The target is the YopX protein domain-containing protein from Clostridium botulinum.

Target sequence: MRKIKFRAWDKIDEKIREVTLIDFEYKKVKLLNDYTDESYLRNFEEVILLEYTGLKDVNNKEFYEGDILHIEIKDKKIKNKIIASSNEVVEHKGYKFGVVWGGHRDFIGLDGFYNTTFKVIGNVYEDSKLLQEG

Starting minibinder sequence: DIDKLEDEISELILEIYRVSIDKDLSPEEREKEIERLFRKLKKVAKELFAELEKEGIKNPNIIVEGEDPEDIKSSGSSSSKPTYTVKLYRN

This is the structural model for those sequences.
């Protein structure tokens, strides 16, 4: 069972925040600042909503659309041997979450990876240079 | 089945959000489409909650709220029953 939840890129504060309420009448989102433990409001135009994938990384961290994953595919036979790795952005296409992967740059759903670890290393709004290192 | 209902709810939330900021629609068209989509969202959420109850899950992390019996009186919004809101709980 998947929890329904969102984060938002706050364009004003330039921070990723948890969304606790979406008000479609007044077109506002309520965002939570984890450091101050206080909530505040933003207009819809001031944010980008980012959907939860329903998945957790190797450190049990939930990850969202727009997150950058360090992806490592492991050898089935040789313990801890990495046979492929890359940094990729989580994208939402065709009602699936996935990444553009491999030399052909095909979109691969996250549910199509086996013997693989995901690790959240950043997000595309703050850390886009991490994609060039992969 | 639960996963499909959850996917549909997430898609509806995003669709309502996109309509809400769509500058190509007139304000009247935007409000009418938001109302239509939110009614659908409430229906799908009711279906999800019924399925969760069958599985013994009583505290979903989402609450979908709207004025039900008197759409004409939606201007009388109180803090206890806000119009067209989605609340998302951490736990």
């Amino acid at each position: 069972m998947r929890k329904i939840k969102f984060r938002a890129w706050d364009k004003i504060d330039e921070k990723i925040r948890e969304v606790t309420l979406i008000d479609f009448e007044y077109k506002k989102v309520k965002l939570l600042n984890d450091y101050t433990d206080e909530s505040y409001l933003r207009n819809f135009e001031e944010v980008i909503l980012l959907e939860y994938t329903g998945l957790k990384d190797v450190n049990n961290k939930e990850f969202y659309e727009g997150d950058i994953l360090h992806i490592e595919i492991k050898d089935k036979k040789i313990k801890n041997k990495i046979i492929a790795s890359s940094n990729e952005v989580v994208e939402h296409k065709g009602y699936k979450f996935g990444v553009v992967w491999g030399g052909h740059r095909d979109f691969i759903g996250l549910d199509g990876f086996y013997n693989t670890t995901f690790k959240v290393i950043g997000n595309v709004y703050e850390d886009s240079k991490l994609l060039q290192e992969g | 089945d639960i996963d499909k209902l959850e996917d549909e709810i997430s898609e509806l939330i995003l669709e309502i959000y996109r309509v809400s900021i769509d500058k190509d629609l007139s304000p009247e068209e935007r409000e009418k489409e938001i109302e239509r989509l939110f009614r659908k969202l409430k229906k799908v959420a009711k279906e999800l909650f019924a399925e969760l109850e069958k599985e013994g899950i009583k505290n979903p992390n989402i609450i979908v709220e709207g004025e039900d019996p008197e759409d004409i009186k939606s201007s009388g919004s109180s803090s206890s029953k806000p119009t067209y809101t989605v609340k998302l709980y951490r736990n």

All structures and binding effects here are computed rather than measured, and they could be mistaken.

The first mutant is E6D+E11D, in the binder's first helix. E6 hydrogen-bonds to the backbone of target R2 and lies against R2 and I4, while E11 hydrogen-bonds to target H92 and touches Y95. The pair appears detrimental to predicted binding, so the starting design remains the current lead. Both hydrogen bonds disappear, probably because aspartate is too short to reach.

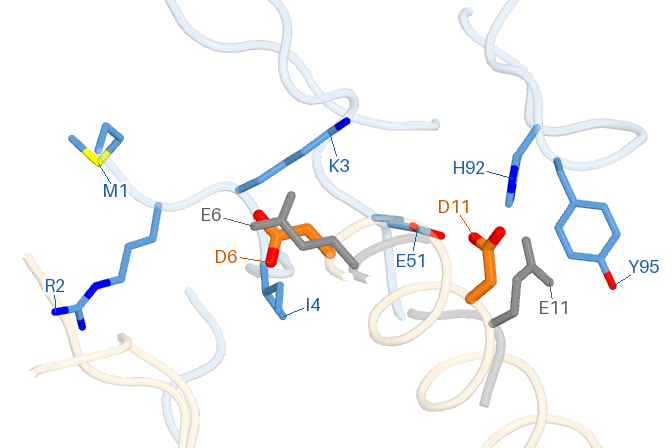
E6D+E11D beside target R2, I4, H92 and Y95, with old side chains in gray, new ones in orange and target residues in blue. Dashes in these pictures mark polar contacts in a single prediction; the discussion ignores those that don't recur across predictions.

E6D+I16V pairs the same edit with one at I16, a first-helix residue resting on target F24. If these go ahead, the current lead is expected to remain the better binder. V16 still meets F24, but D6 again loses target R2. The shared E6D is a suspect, though neither mutant isolates it.

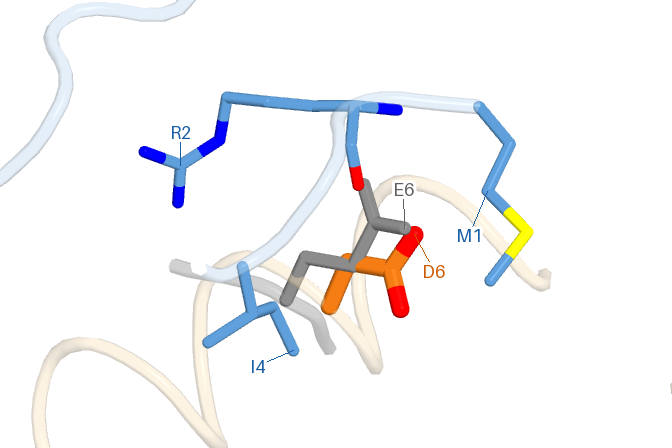
E6D with target M1, R2 and I4.

I16L alone changes the shape of the side chain against target F24. Set against the current lead, this mutant is a stronger binder in the model, and it takes over. The contacts are unchanged and don't explain the gain. Leucine may fit the ring better, and it generally suits a helix better than isoleucine does.

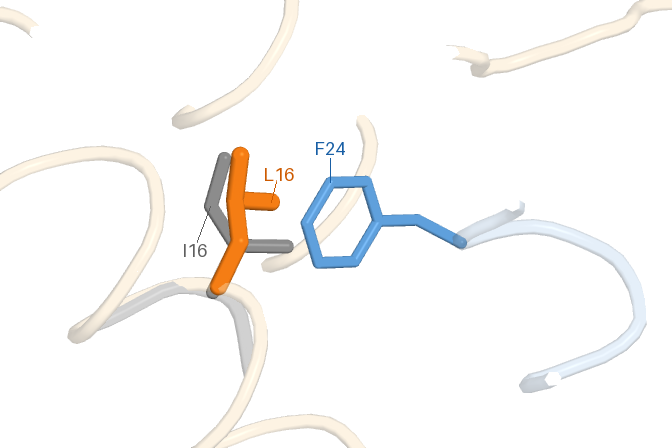
I16L with target F24.

V86W sits in the binder's second strand, where V86 pairs backbone to backbone with target I22. Applied to the current lead, it strongly disfavors predicted binding. W86 reaches target F24, but the pairing with I22 is gone, as is the backbone bond from binder Y84 to F24. The bulky ring probably pries the binder's strand away from the target.

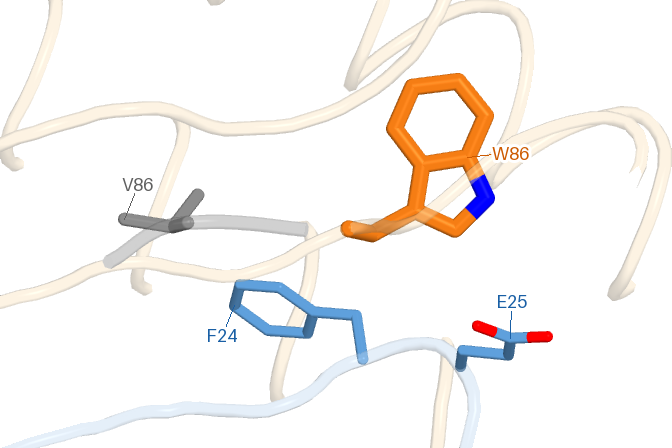
V86W with target F24 and E25, the old binder overlaid on the new pose.

E11D+V86T changes the glutamate that bonds to target H92 and the valine paired with target I22. Checked in silico, it looks like a major downgrade. D11 loses H92 and Y95 yet stays near the like charge of target E51. T86 keeps the backbone bond, though its hydroxyl may suit these nonpolar surroundings poorly. Either edit could be responsible.

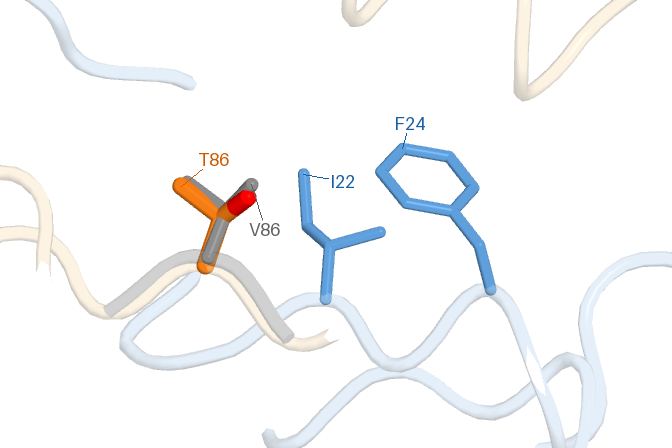
V86T with target I22 and F24.

Next is D7A+F38V+N61V+T83D. D7 forms a salt bridge with target R2, and second-helix F38 leans on target F24. In the loops, N61 touches target K3 and bonds to the backbone of I4, while T83 grazes target E25. The set appears severely detrimental to modelled binding. A7 only rests against R2, the other three hold no lasting contact, and the binder shifts position. Losing several anchors at once is the likely cause.

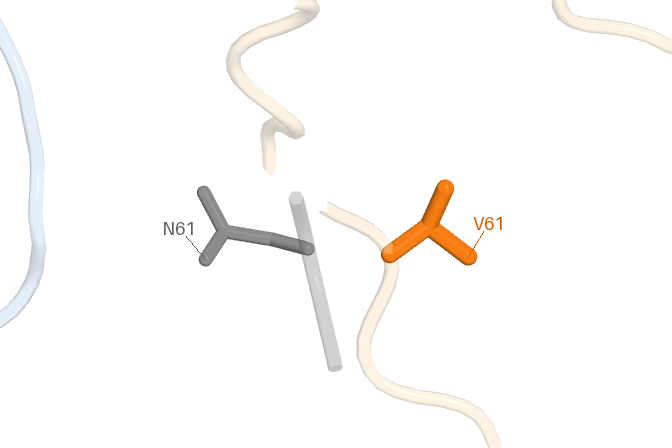
N61V, with the old binder overlaid on the new pose and no target residue near enough to show.

E31F+I34V+K87F+L88I spans the second helix and second strand. E31 forms a salt bridge with target K27, I34 brushes target F24 and K27, and K87 brushes target T20 and L21. L88 contacts target I4 and pairs with the T20 backbone. If these go ahead, the current lead is predicted to be roughly matched, so it stays. The salt bridge goes, F87 settles on L21, and I88 keeps its backbone bond while trading I4 for target K5 and F6. Gains and losses may cancel.

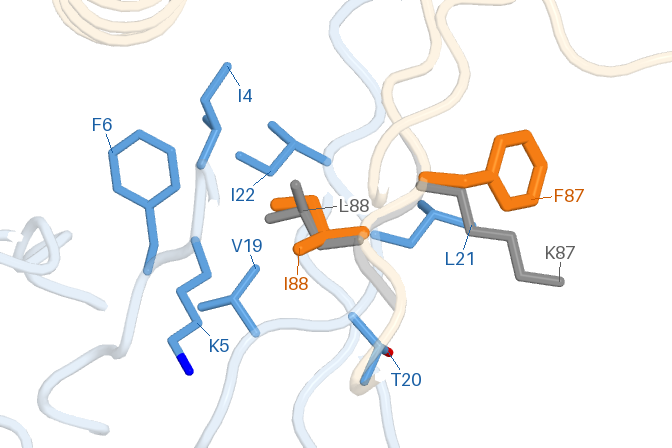
L88I+K87F with target I4, K5, F6, T20 and L21.

Y17S replaces a first-helix tyrosine that lies against target F44 and L49 and hydrogen-bonds to the backbones of F44 and V47. Compared with the current lead, the mutant is a weaker binder by prediction. Serine makes neither bond and only skims the hydrophobic patch, which likely needs a large side chain to cover it.

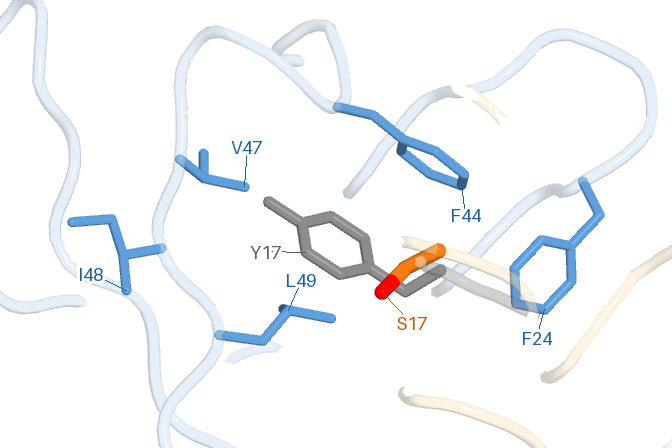
Y17S with target F24, F44, V47 and L49.

I2W+V86M enlarges I2, which touches target M1 from the start of the first helix, and V86, the strand partner of target I22. Applied to the current lead, it heavily disfavors computed binding. W2 keeps M1, and M86 keeps its backbone bond while adding side-chain contact with I22. However, binder I57 loses M1 and binder T85 moves from target D23 to L21. Crowding is possible, but the contacts hardly explain so large a drop.

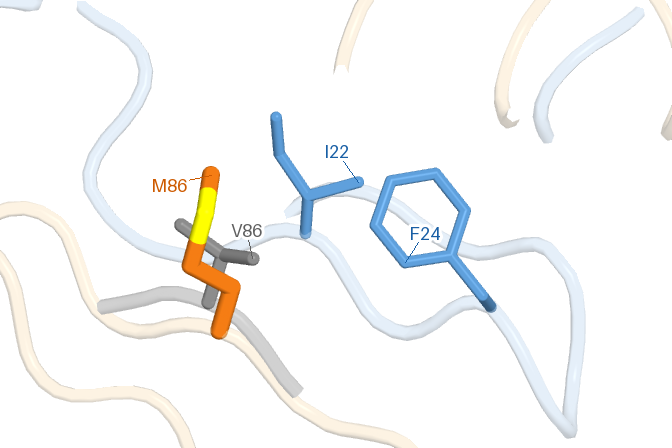
V86M with target I22 and F24.

L14R+I21M alters two first-helix residues: L14 rests on target F6, and I21 on target F44 and E45. Checked in silico, this looks like an upgrade, and it becomes the current lead. M21 keeps the same partners. R14 forms salt bridges with target E51 and E65 and hydrogen-bonds to H92, and binder E11 is no longer close to E51. A positive charge beside this acidic pair is the likeliest explanation, although M21 may contribute.

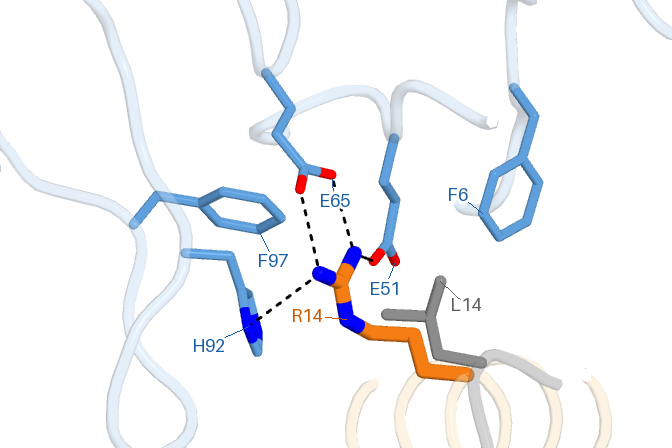
L14R with target F6, E51, E65 and H92.

In I2L+I13V+R14H+K87F, I2 grazes target M1, I13 sits on target F6, R14 bridges target E51 and E65, and K87 touches target L21. The combination appears highly detrimental to predicted binding. L2, V13 and F87 keep those partners. H14 hydrogen-bonds to E51, E65 and H92, but the salt bridges are lost. Mostly neutral histidine is plausibly a poor substitute for arginine here, and the smaller V13 could add to the cost.

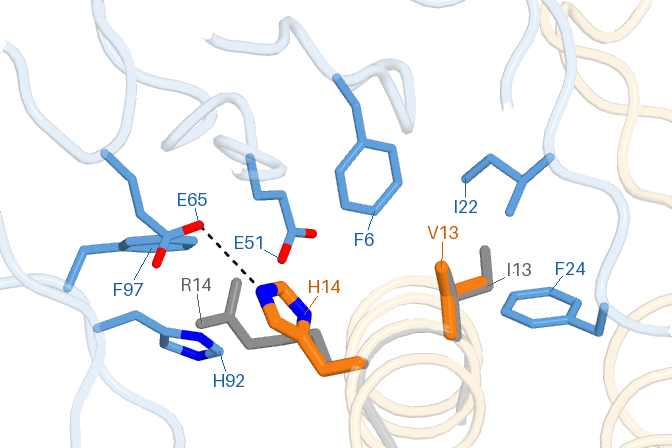
R14H+I13V with target F6, E51, E65 and H92.

F38L+I57L changes the second-helix ring against target F24 and the loop residue against target M1. If it goes ahead, the model expects the current lead to remain the better binder. L38 still reaches F24, but L57 only brushes M1, and binder Y84 loses its side-chain contact with F24. Looser packing at either site could account for the decline.

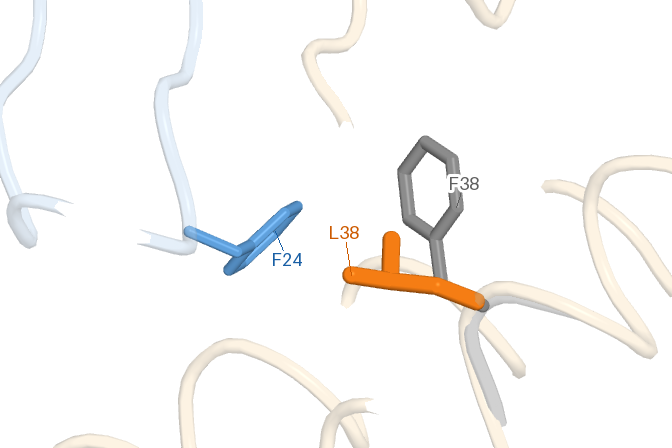
F38L with target F24.

E6Q removes the charge from a residue that now lies against target M1 and I4. Set against the current lead, the mutant is computed to be an about equivalent binder and is not kept. Q6 contacts target R2 and I4 and bonds to the R2 backbone, suggesting that this position needs no negative charge.

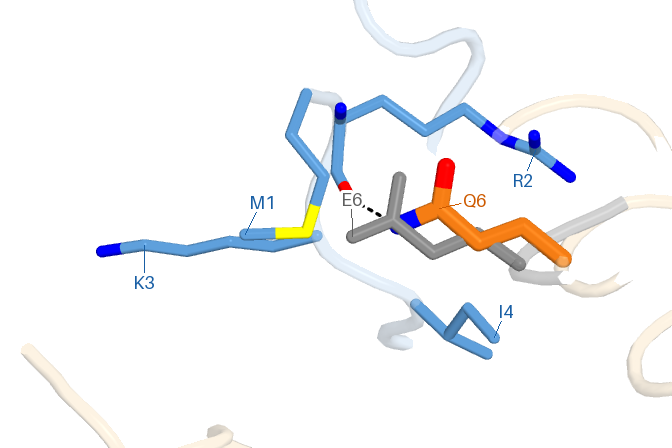
E6Q with target M1, R2 and I4.

L16D+R30G replaces the leucine on target F24 and a second-helix arginine that just reaches target K27. Applied to the current lead, it disfavors binding in the model. D16 still meets F24, and G30 makes no stable contact. A carboxylate is probably a poor partner for the aromatic ring, and glycine may also loosen the helix.

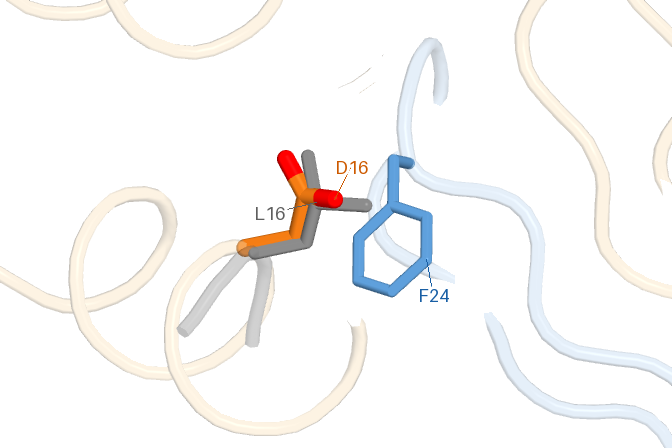
L16D with target F24.

S79E changes a binder loop residue with no lasting target contact. Checked in silico, it looks like a wash and is left out. E79 finds no partner either, so the added charge presumably has little to act on.

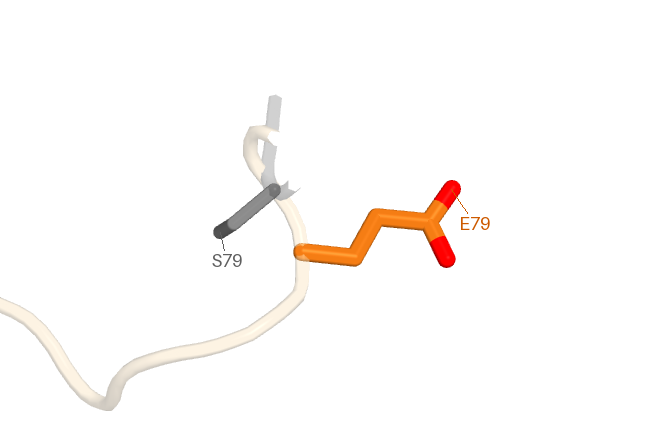
S79E, with no target residue close enough to draw.

K4R is in the first helix, where K4 has no stable contact with the target. It appears inconsequential for predicted binding and is not adopted. R4 keeps the charge and also stays clear of the target. A salt bridge forms elsewhere, from binder K81 to target E25, without evident benefit.

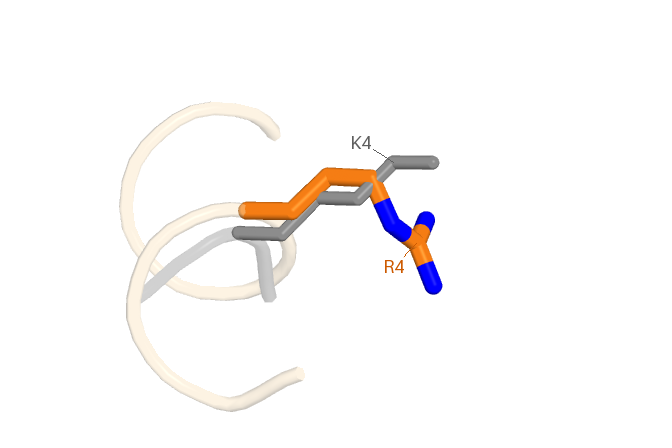
K4R, with no target residue in drawing range.

Y84N+N91D alters the loops flanking the second strand. Y84 pairs with the backbone of target F24 and touches F24 and E25, while N91 has no regular partner. If both go ahead, the current lead is expected to be about equalled, so it stays. N84 loses E25 but keeps F24 and the backbone bond, and D91 grazes target K3. Position 84 may matter more for its backbone than for its ring.

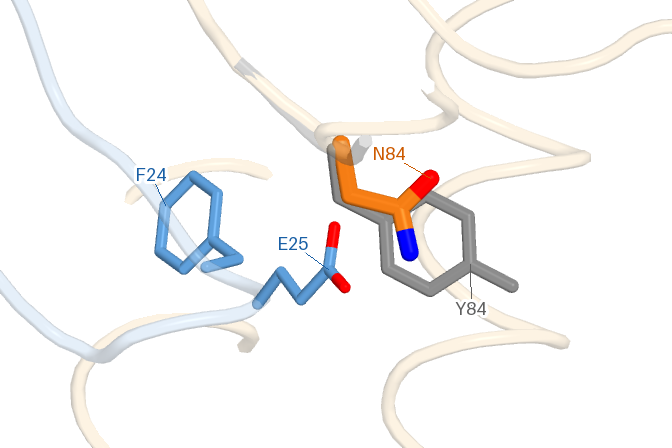
Y84N with target F24 and E25.

In L16M+Y17F+R30A+L88E, L16 rests on target F24, Y17 covers target F44 and L49 and bonds to the nearby backbone, and R30 brushes target K27. L88 lies against target F6, V19 and T20. Relative to the current lead, this mutant is modelled as a weaker binder. M16 and F17 retain the packing, though the tyrosine's hydrogen bonds go, and A30 loses contact. E88 keeps its backbone bond to T20 but gives up its hydrophobic contacts and sits near the like charge of target E18. Binder R90 also loses its salt bridge to target D34. L88E is the most plausible cause, though it is not isolated.

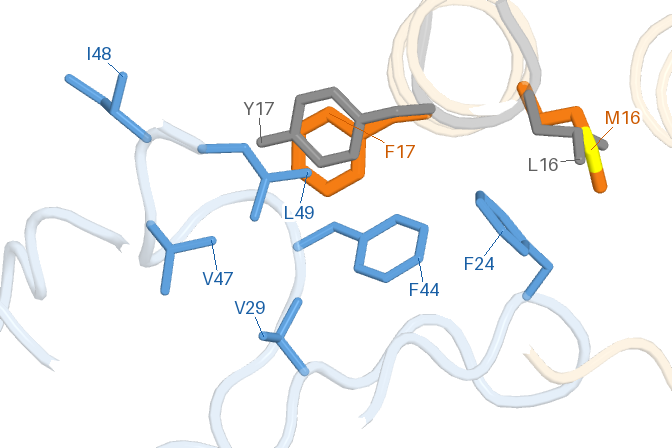
Y17F+L16M with target F24, F44, V47 and L49.

In E6F+Y17F+I62F+E65S, E6 touches target M1 and I4, and Y17 holds target F44 and L49 along with its hydrogen bonds. First-strand I62 touches target I4, and the binder's own E65, in a loop, has no lasting contact. Applied to the current lead, the set favors predicted binding and is adopted. Binder F6 lies against target R2 and I4, and F62 and L88 also meet I4. F17 keeps F44 and L49 without the hydrogen bonds, and S65 stays out of contact. Fuller burial of I4 may explain the gain, but no single edit can be credited.

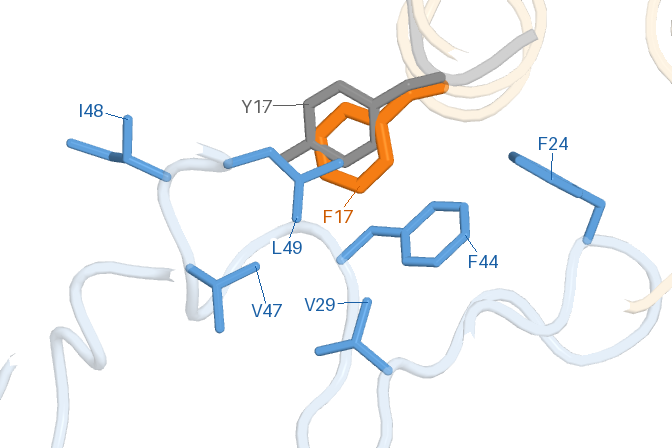
Y17F with target F44, V47 and L49.

This mutant is the best design overall, predicted to bind far better than the start and with a confidently modelled interface. It carries I16L, L14R+I21M and E6F+Y17F+I62F+E65S.

Final sequence: DIDKLFDEISELIRELFRVSMDKDLSPEEREKEIERLFRKLKKVAKELFAELEKEGIKNPNFIVSGEDPEDIKSSGSSSSKPTYTVKLYRN

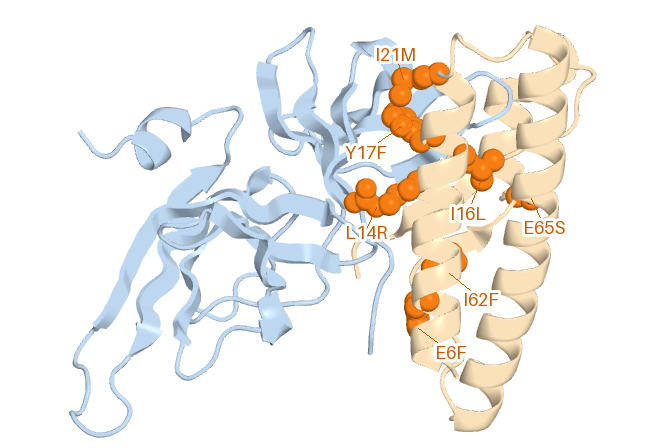
The final complex, with the target in pale blue, the binder in pale orange and side chains that differ from the start as orange spheres.

For this target, the predictions favor a binder that combines a largely hydrophobic helix face with backbone pairing from positions 84, 86 and 88 to target F24, I22 and T20. The helix does best with leucine at 16 against target F24 and an aromatic ring at 17 over target F44 and L49, where the hydroxyl seems dispensable. The best design also has phenylalanines at binder positions 6 and 62 around target I4, I13 on target F6, and F38 on target F24. Along the strand, valine at 86 and a branched hydrophobic residue at 88 are preferred.

Among polar contacts, the predictions favor arginine at 14 facing target E51 and E65, with glutamate at 11 reaching target H92. The best design also keeps the salt bridges from D7 to target R2 and from R90 to target E18 and D34. The clearest edits to avoid are tryptophan at 86 and serine at 17. On less direct evidence from combined edits, the predictions also discourage other replacements at 86, aspartate at 6 or 11, histidine at 14, and acidic residues at the hydrophobic positions 16 and 88.